An arginine projects from one helix of the target, an AraC family transcriptional regulator from Bacillota, with acidic residues on one side and a hydrophobic patch on the other. The starting antibody Fv was modelled across this surface. All structures and binding outcomes here were computed, not measured.

Target: MDKIYIKIINKTEDYIEENKHRKITLEDVANNINLSPYHFHRLFTKYSKETLNQFVTRMKMERSAMFLVVNKDITITEIAYKYGYTSSSSYNKAFKKYYGVSPTEYRKARMEKL

Starting design: VH: EVQLQQSGPELVKPGASVKMSCKASGYTFTRYEMHWVKQKPGQGLEWIGYIFPENGNTKYNEKFKGKATLTSDKSSSTAYMELSSLTSEDSAVYYCARGIPLNYWGQGTLVTVSA VL: DIVMTQSPATLSVTPGDRVSLSCRASQSISKNLHWYRQKSHESPRLLIKYASTLVSGIPSRFSGSGSGSDFTLSINSVEPEDVGVYYCQNNLLLPLTFGSGTKLEIK

Structure prediction before any mutation:
Amino acid sequence: MDKIYIKIINKTEDYIEENKHRKITLEDVANNINLSPYHFHRLFTKYSKETLNQFVTRMKMERSAMFLVVNKDITITEIAYKYGYTSSSSYNKAFKKYYGVSPTEYRKARMEKL
Amino acid sequence: EVQLQQSGPELVKPGASVKMSCKASGYTFTRYEMHWVKQKPGQGLEWIGYIFPENGNTKYNEKFKGKATLTSDKSSSTAYMELSSLTSEDSAVYYCARGIPLNYWGQGTLVTVSA
Amino acid sequence: DIVMTQSPATLSVTPGDRVSLSCRASQSISKNLHWYRQKSHESPRLLIKYASTLVSGIPSRFSGSGSGSDFTLSINSVEPEDVGVYYCQNNLLLPLTFGSGTKLEIK
């Protein structure tokens, strides 16, 4: 793996987490790591089969799933809003697309065997 | 870049305890679960458990409750695993890995329990 | 506990071959299946997450498919560097569980 690409992805992941409540554009990500949008796009597409939007969405899903499990008392609605969804319904739909189960089912699966 | 640097090999006697470390760098330590995985020589992988450094929350595989204790130190970005009451069955390589998914792995710590 | 059953245990191939590795979960885990490769004397490396998502930096000759309880890792043209043991992993239910592995060898 190209070491420069890994560093860029890690910085982009941190940026996404810090800005998870809003829309994140190519320009936002590129500026955060001091690359032109053109240069970032070329590098990103060289190593990734996802679009930037797909990557951002997947990152939000992965991060929210971890947050959901480690914070037992947060509601699905609260997590949905924290990650920029306008409703729990839209969050549930996106989550099911990535995980094949609802956020509630996912949390239960990771906690029932305590 | 993300790096997980584990402590060196341990040669220990039965009945003793050992505490190994996993120092994280290149990412925000408190935002990710740190998992631990056992691999006996020539064998497969066995999940031990995880710790979430932000709040210290842990989950253990039932097989390792009472055997393994997971802790972390936010200030040094280091996760720890202590194995107690060691037997020859505990001789293995132990990995730390950043979850989820287990995307980055440490180099492993070899523990050898010998009379 | 979810038992992950991998087959075959060992697969001996010639470079350029197309290969498929099987993983079966004892109950449905939907898409919550990850694939790892462990080369000799190295740590495992994540290849495929959530059944079919190729990890950044992994060669495009690798692909994953399946959902529910039956999963496949495919390599469309094996290279000598692909030698190692491949593990599938349940990521839905605790405890997280790994298959016993498929050893890929070059003839």
């Amino acid at each position: 793996m190209d070491k420069i690409y890994i560093k860029i992805i890690n910085k982009t992941e941190d940026y996404i987490e810090e800005n998870k409540h809003r829309k994140i554009t190519l320009e936002d990500v590129a500026n955060n790591i001091n690359l032109s949008p053109y240069h970032f796009h070329r590098l990103f597409t060289k190593y990734s089969k996802e679009t930037l939007n797909q990557f951002v969405t997947r990152m939000k899903m992965e991060r929210s799933a971890m947050f959901l499990v480690v914070n037992k008392d947060i509601t699905i609605t609260e997590i949905a809003y924290k990650y920029g969804y306008t409703s729990s319904s839209s969050y549930n739909k996106a989550f099911k697309k990535y995980y094949g189960v609802s956020p509630t089912e996912y949390r239960k699966a990771r906690m029932e065997k305590l | 870049e993300v790096q997980l640097q584990q402590s060196g090999p341990e040669l220990v006697k039965p009945g003793a305890s050992v505490k190994m470390s996993c120092k994280a760098s290149g990412y925000t330590f408190t935002r990710y679960e740190m998992h631990w995985v056992k691999q006996k020589p020539g064998q497969g992988l066995e999940w031990i458990g995880y710790i979430f450094p932000e709040n210290g929350n842990t989950k253990y595989n039932e097989k390792f409750k009472g055997k393994a204790t997971l802790t972390s130190d936010k200030s040094s970005s280091t996760a720890y695993m202590e194995l107690s009451s060691l037997t020859s069955e505990d001789s293995a390589v132990y990995y730390c890995a950043r979850g989820i998914p287990l995307n980055y792995w440490g180099q492993g710590t070899l523990v050898t329990v010998s009379a | 506990d979810i038992v992950m059953t991998q087959s075959p245990a060992t697969l001996s191939v010639t470079p350029g071959d197309r290969v498929s590795l099987s993983c079966r979960a004892s109950q449905s885990i939907s898409k919550n299946l990850h694939w790892y490769r462990q080369k000799s004397h190295e740590s495992p490396r994540l290849l495929i997450k959530y059944a079919s998502t190729l990890v950044s930096g992994i060669p495009s000759r690798f692909s994953g498919s399946g959902s529910g309880s039956d999963f496949t890792l495919s390599i469309n043209s094996v290279e000598p560097e692909d030698v190692g043991v491949y593990y599938c992993q349940n990521n839905l239910l605790l405890p997280l569980t790994f298959g016993s592995g498929t050893k890929l060898e070059i003839k």

HC and LC mark the binder's heavy and light chains, each numbered sequentially; residues without either label belong to the target.

## Trial 1: Beside R63

The HC Y32G/LC S56N variant looked like a far worse binder than the starting design, with no reliable pose predicted. HC Y32 had lain against R63 and hydrogen-bonded to it, whereas LC S56 only grazed M1. Losing the aromatic ring was the likelier cause, though the substitutions were not separated.

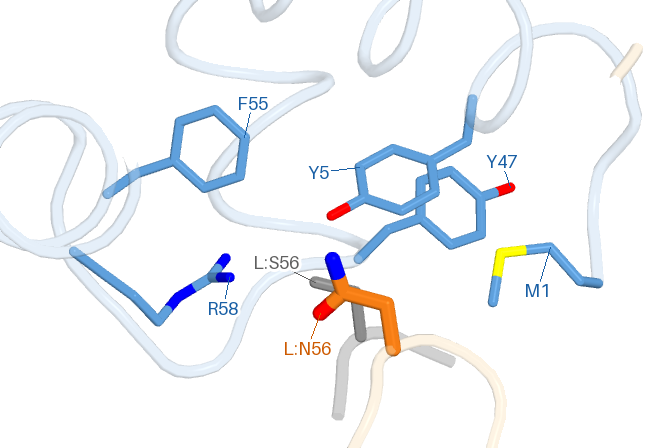
LC S56N near target M1, Y5 and Y47, with the old side chain gray, the new one orange and target residues blue. These views use one predicted model apiece and draw its polar contacts as dashes; the text goes by what most predictions agree on, which may be fewer bonds.

## Trial 2: Two edges of the site

The bottom line on HC E33V/LC L94A was poorer predicted binding. HC E33 had rested on M66 and V70, and LC L94 on R110. Both replacements were shorter and may have lost that reach, but the model settled on no dependable pose.

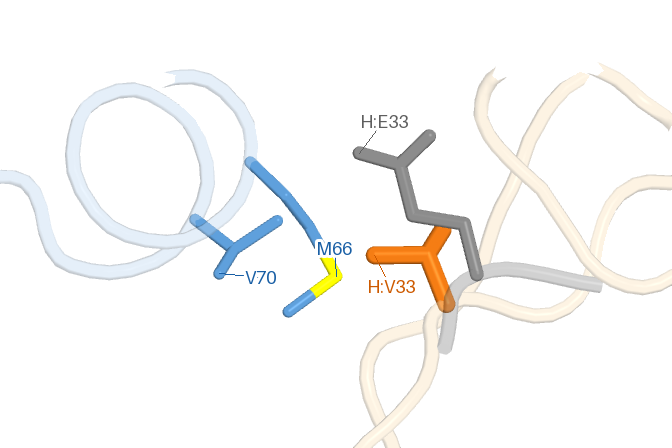
HC E33V beside target M66 and V70.

## Trial 3: Charges in the first loops

For HC G26D/LC S30K, the computed verdict was unfavorable. HC G26 had made no lasting contact, while LC S30 sat against G100. A long lysine may have fitted poorly against that target loop, although the variant's placement was too uncertain to tell.

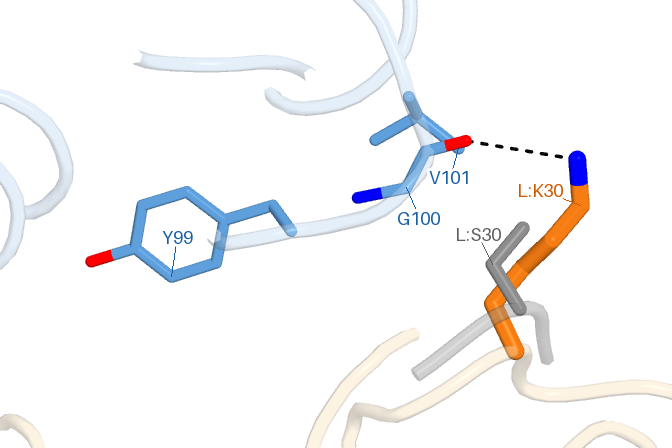
LC S30K beside target Y99, G100 and V101.

## Trial 4: Near the target's termini

The LC S56G/L94K variant was predicted to bind neither better nor worse than the starting design, which was retained. LC G56 gave up a marginal contact with M1, and LC K94 only skimmed A109 through L114 instead of resting on R110. New packing, including HC I100 against M66 and LC L92 against Y106, may have compensated.

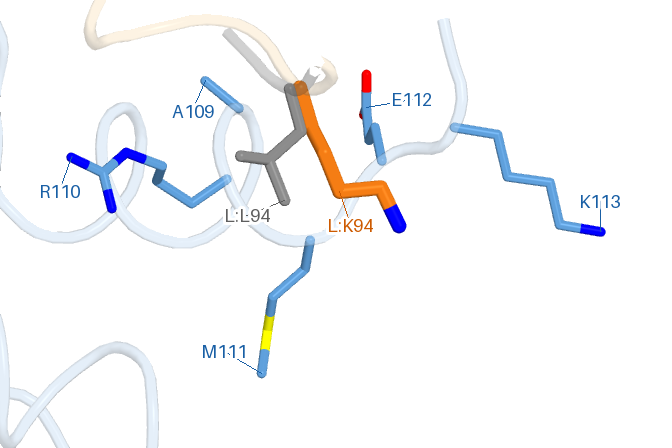
LC L94K alongside target residues A109 to K113.

## Trial 5: The first LC loop

LC K31R/N32V came out with improved predicted binding and became the working design. LC K31 had hydrogen-bonded to the backbone of K97; arginine, with its broader set of donors, reached the backbone of K96 as well. LC V32 traded asparagine's bond to the Y99 backbone for nonpolar contact with Y106. Farther away, HC R98 gained a salt bridge to E13, so the benefit may have been spread across the interface.

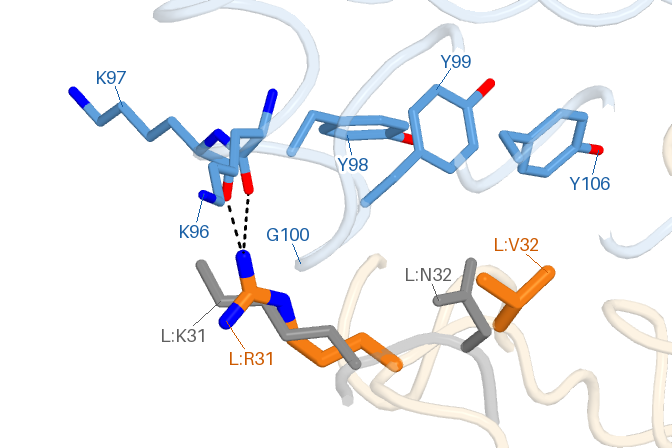
LC K31R/N32V with target K96, K97, Y99 and Y106.

## Trial 6: The second loop of each chain

For HC N57D/LC Y50I, the predicted verdict was strongly favorable, and both substitutions entered the working design. LC Y50 had lain against E62 and Y99, whereas isoleucine nestled against Y98 and Y99, plausibly a better fit for a compact hydrophobe. HC D57 lost asparagine's hydrogen bond to the V70 backbone, but E112 gained a backbone hydrogen bond from HC Y60 and a salt bridge with HC K65. Neither substitution could be credited alone.

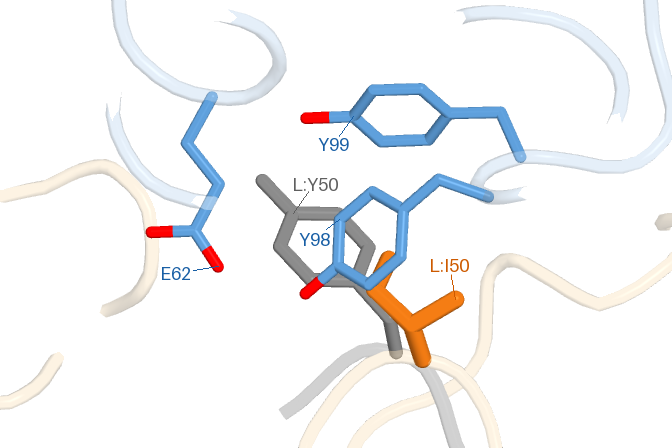
LC Y50I with target E62, Y98 and Y99.

## Trial 7: Around V70

The HC F52V/D57S variant looked like a worse binder than the working design in the model. Valine still touched V70, as phenylalanine had, while serine lost aspartate's faint contact with V69 and V70. HC E33, HC Y50 and HC N55 all let go of V70, suggesting that the large ring had helped seat its neighbors.

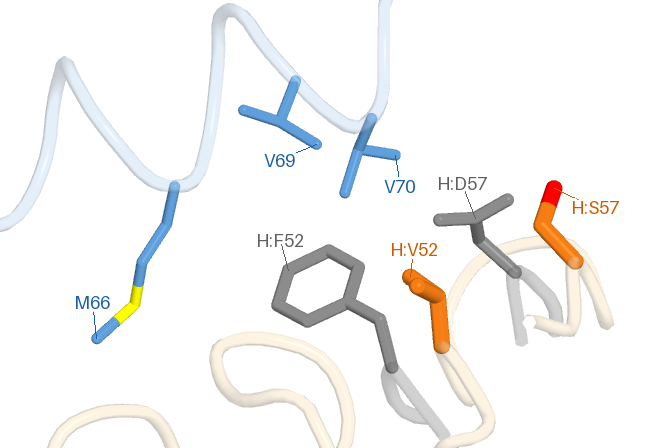
HC F52V/D57S near target M66, V69 and V70.

## Trial 8: Two hydrophobic contacts

The bottom line on HC F52S/LC I50M was much poorer predicted binding, with no trustworthy pose. Serine removed the ring that had covered V70, and flexible methionine replaced the branched side chain against Y98 and Y99. The result was consistent with a need for bulk at HC 52, though methionine may have shared the blame.

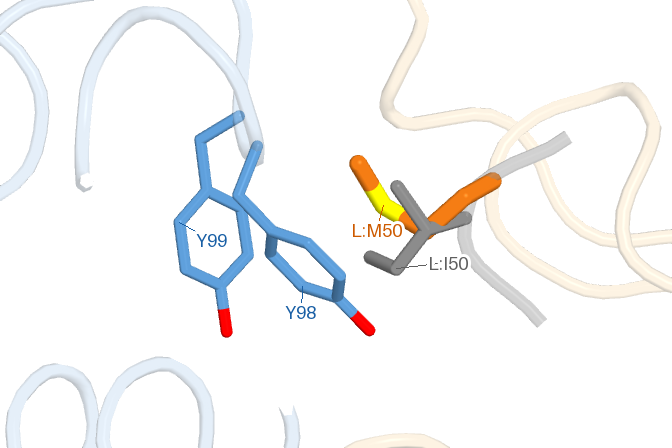
LC I50M beside target Y98 and Y99.

## Trial 9: The third loop of each chain

For HC I100F/Y104G with LC N91K/L94I, the computed verdict was strongly unfavorable. LC N91 had hydrogen-bonded to R110; lysine instead put a positive charge beside it, probably a repulsive one. HC F100 lay against E62 and R63, leaving isoleucine's partner M66. LC I94 kept R110 but lost E112, and HC G104 shed light contacts with I6 and N10. Any of these could have contributed.

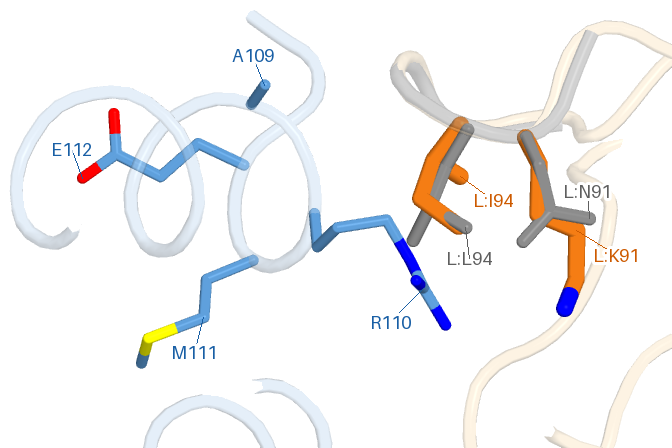
LC N91K/L94I near target R110 and E112.

## Trial 10: Around R110 and Y106

The HC K59R/Y104L plus LC N91A/L92F variant was predicted to bind about as well as the working design and was not adopted. Alanine forfeited the hydrogen bonds to R110, which gained a salt bridge with HC E33. LC F92 extended leucine's contact with Y106 and A109 to V101. HC R59 stayed against E112, and HC L104 drew away from I6 and N10. Gains and losses apparently balanced.

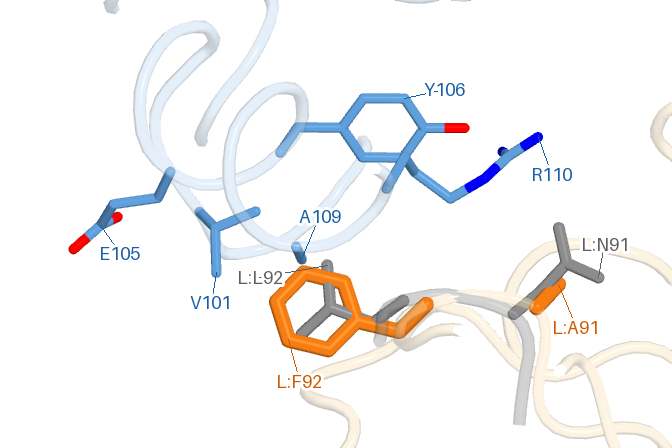
LC N91A/L92F with target V101, Y106, A109 and R110.

## Trial 11: The first HC loop

HC G26R/Y32F came out with poorer predicted binding. HC 26 made no persistent contact as either residue, and phenylalanine kept tyrosine's contact with R63 while adding M66. The visible losses were distant, with HC Y50 leaving V70, and HC K59 and HC Y60 leaving E112. Local contacts did not explain the result.

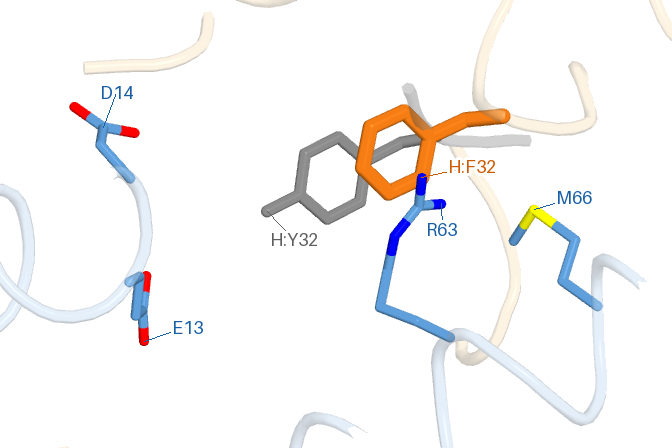
HC Y32F among target E13, D14, R63 and M66.

## Trial 12: A hydroxyl on each chain

For HC Y50F/LC S30G, the predicted verdict was neutral, and the working design stood. HC F50 loosened tyrosine's contact with V70, and glycine gave up serine's hydrogen bonds to the Y99 and G100 backbone. LC R31 engaged those same residues and HC T28 bonded to D14, perhaps making up the difference.

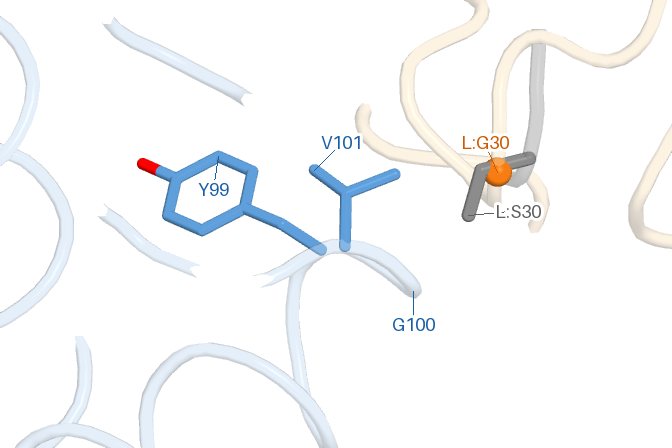
LC S30G beside target Y99, G100 and V101.

## Trial 13: Two LC loops

The LC S56N/L92D variant looked like a far worse binder than the working design, and no convincing pose was predicted. LC S56 had only brushed Y5, but LC L92 had rested on Y106 and A109, where a carboxylate would be costly to strip of water. That was the likelier explanation, although LC S56N had also featured in the large decline of trial 1.

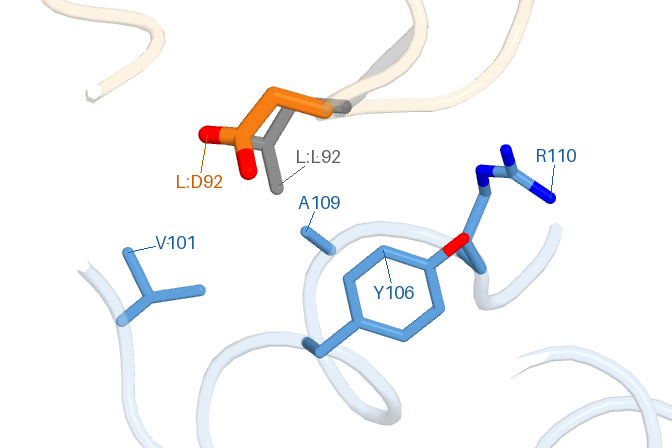
LC L92D, laid onto the earlier design's pose, near target V101, Y106, A109 and R110.

## Trial 14: Near E62 and R110

The bottom line on HC G99M/P101N with LC L94F/L96S was improved predicted binding, and all four were carried forward. Proline had made no stable contact, whereas HC N101 hydrogen-bonded to E62 and the M59 backbone and lay against R63. LC F94 added M111 to leucine's contacts with R110 and E112, and its backbone bonded to that of A109. LC S96 eased off R110, and HC 99 remained out of contact. The new hydrogen bonds and broader packing plausibly shared the credit.

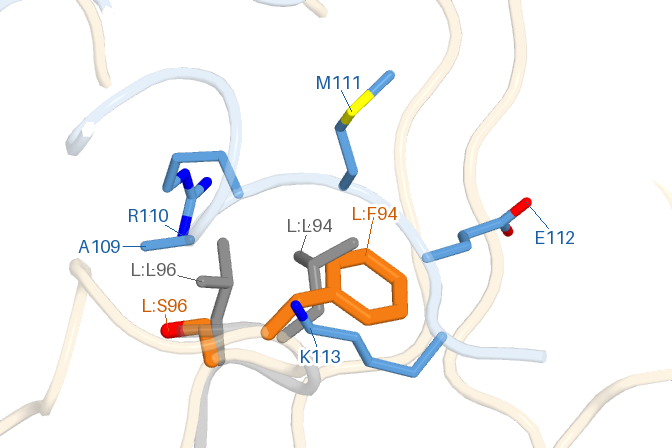
LC L94F/L96S alongside target residues A109 to K113.

## Trial 15: Two larger side chains

For HC L102F/LC S30R, the computed verdict was unfavorable. HC L102 had rested on I9 and E13; phenylalanine kept I9 but exchanged E13 for M1. LC R30 held serine's bond to the G100 backbone and touched V101, but lost the bond to Y99. Hydrogen bonds from HC T28 and HC R31 to D14 also disappeared, suggesting that added bulk had shifted the fit.

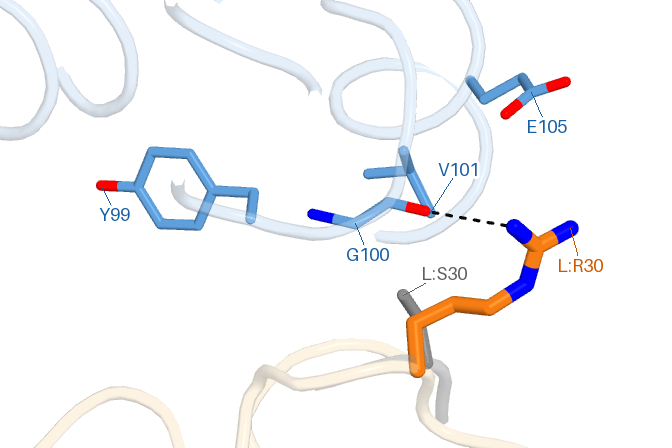
LC S30R near target Y99, G100, V101 and E105.

## The resulting design

The best design was that of trial 14, carrying HC N57D/G99M/P101N and LC K31R/N32V/Y50I/L94F/L96S. It was predicted to bind far better than the start, with a confidently modelled interface.

Final design: VH: EVQLQQSGPELVKPGASVKMSCKASGYTFTRYEMHWVKQKPGQGLEWIGYIFPENGDTKYNEKFKGKATLTSDKSSSTAYMELSSLTSEDSAVYYCARMINLNYWGQGTLVTVSA VL: DIVMTQSPATLSVTPGDRVSLSCRASQSISRVLHWYRQKSHESPRLLIKIASTLVSGIPSRFSGSGSGSDFTLSINSVEPEDVGVYYCQNNLLFPSTFGSGTKLEIK

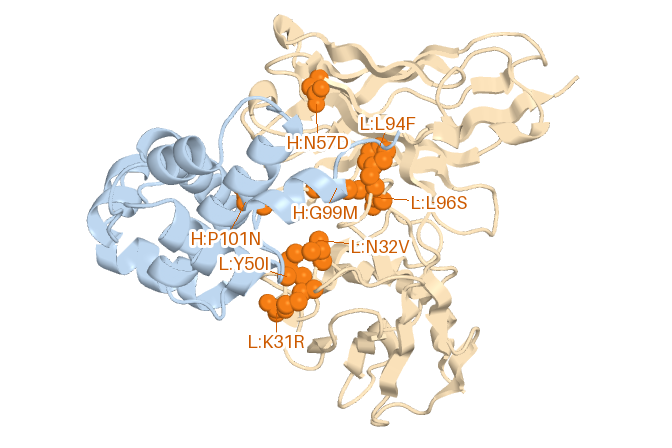
The final complex, with the target pale blue, the binder pale orange and side chains that differ from the start shown as orange spheres.

## What the target asks of a binder

Because substitutions came in groups, these preferences remain inferences. On the HC side, the predictions favored tyrosine at HC 32 against R63, a small polar amide at HC 101 near M59 and E62, and an aromatic ring at HC 52 over M66, F67 and V70. Arginines at HC 31 and HC 98 complemented the acidic D14, E18 and E13.

On the LC side, they favored arginine at LC 31 for the target backbone around Y98, and branched hydrophobes at LC 32 and LC 50 against Y99. A large nonpolar residue suited LC 92 beside Y106 and A109, and phenylalanine suited LC 94 along R110 to E112.

The predictions argued against removing the rings at HC 32 or HC 52, placing long basic side chains at LC 30, setting lysine at LC 91 next to R110, and putting an acid at LC 92.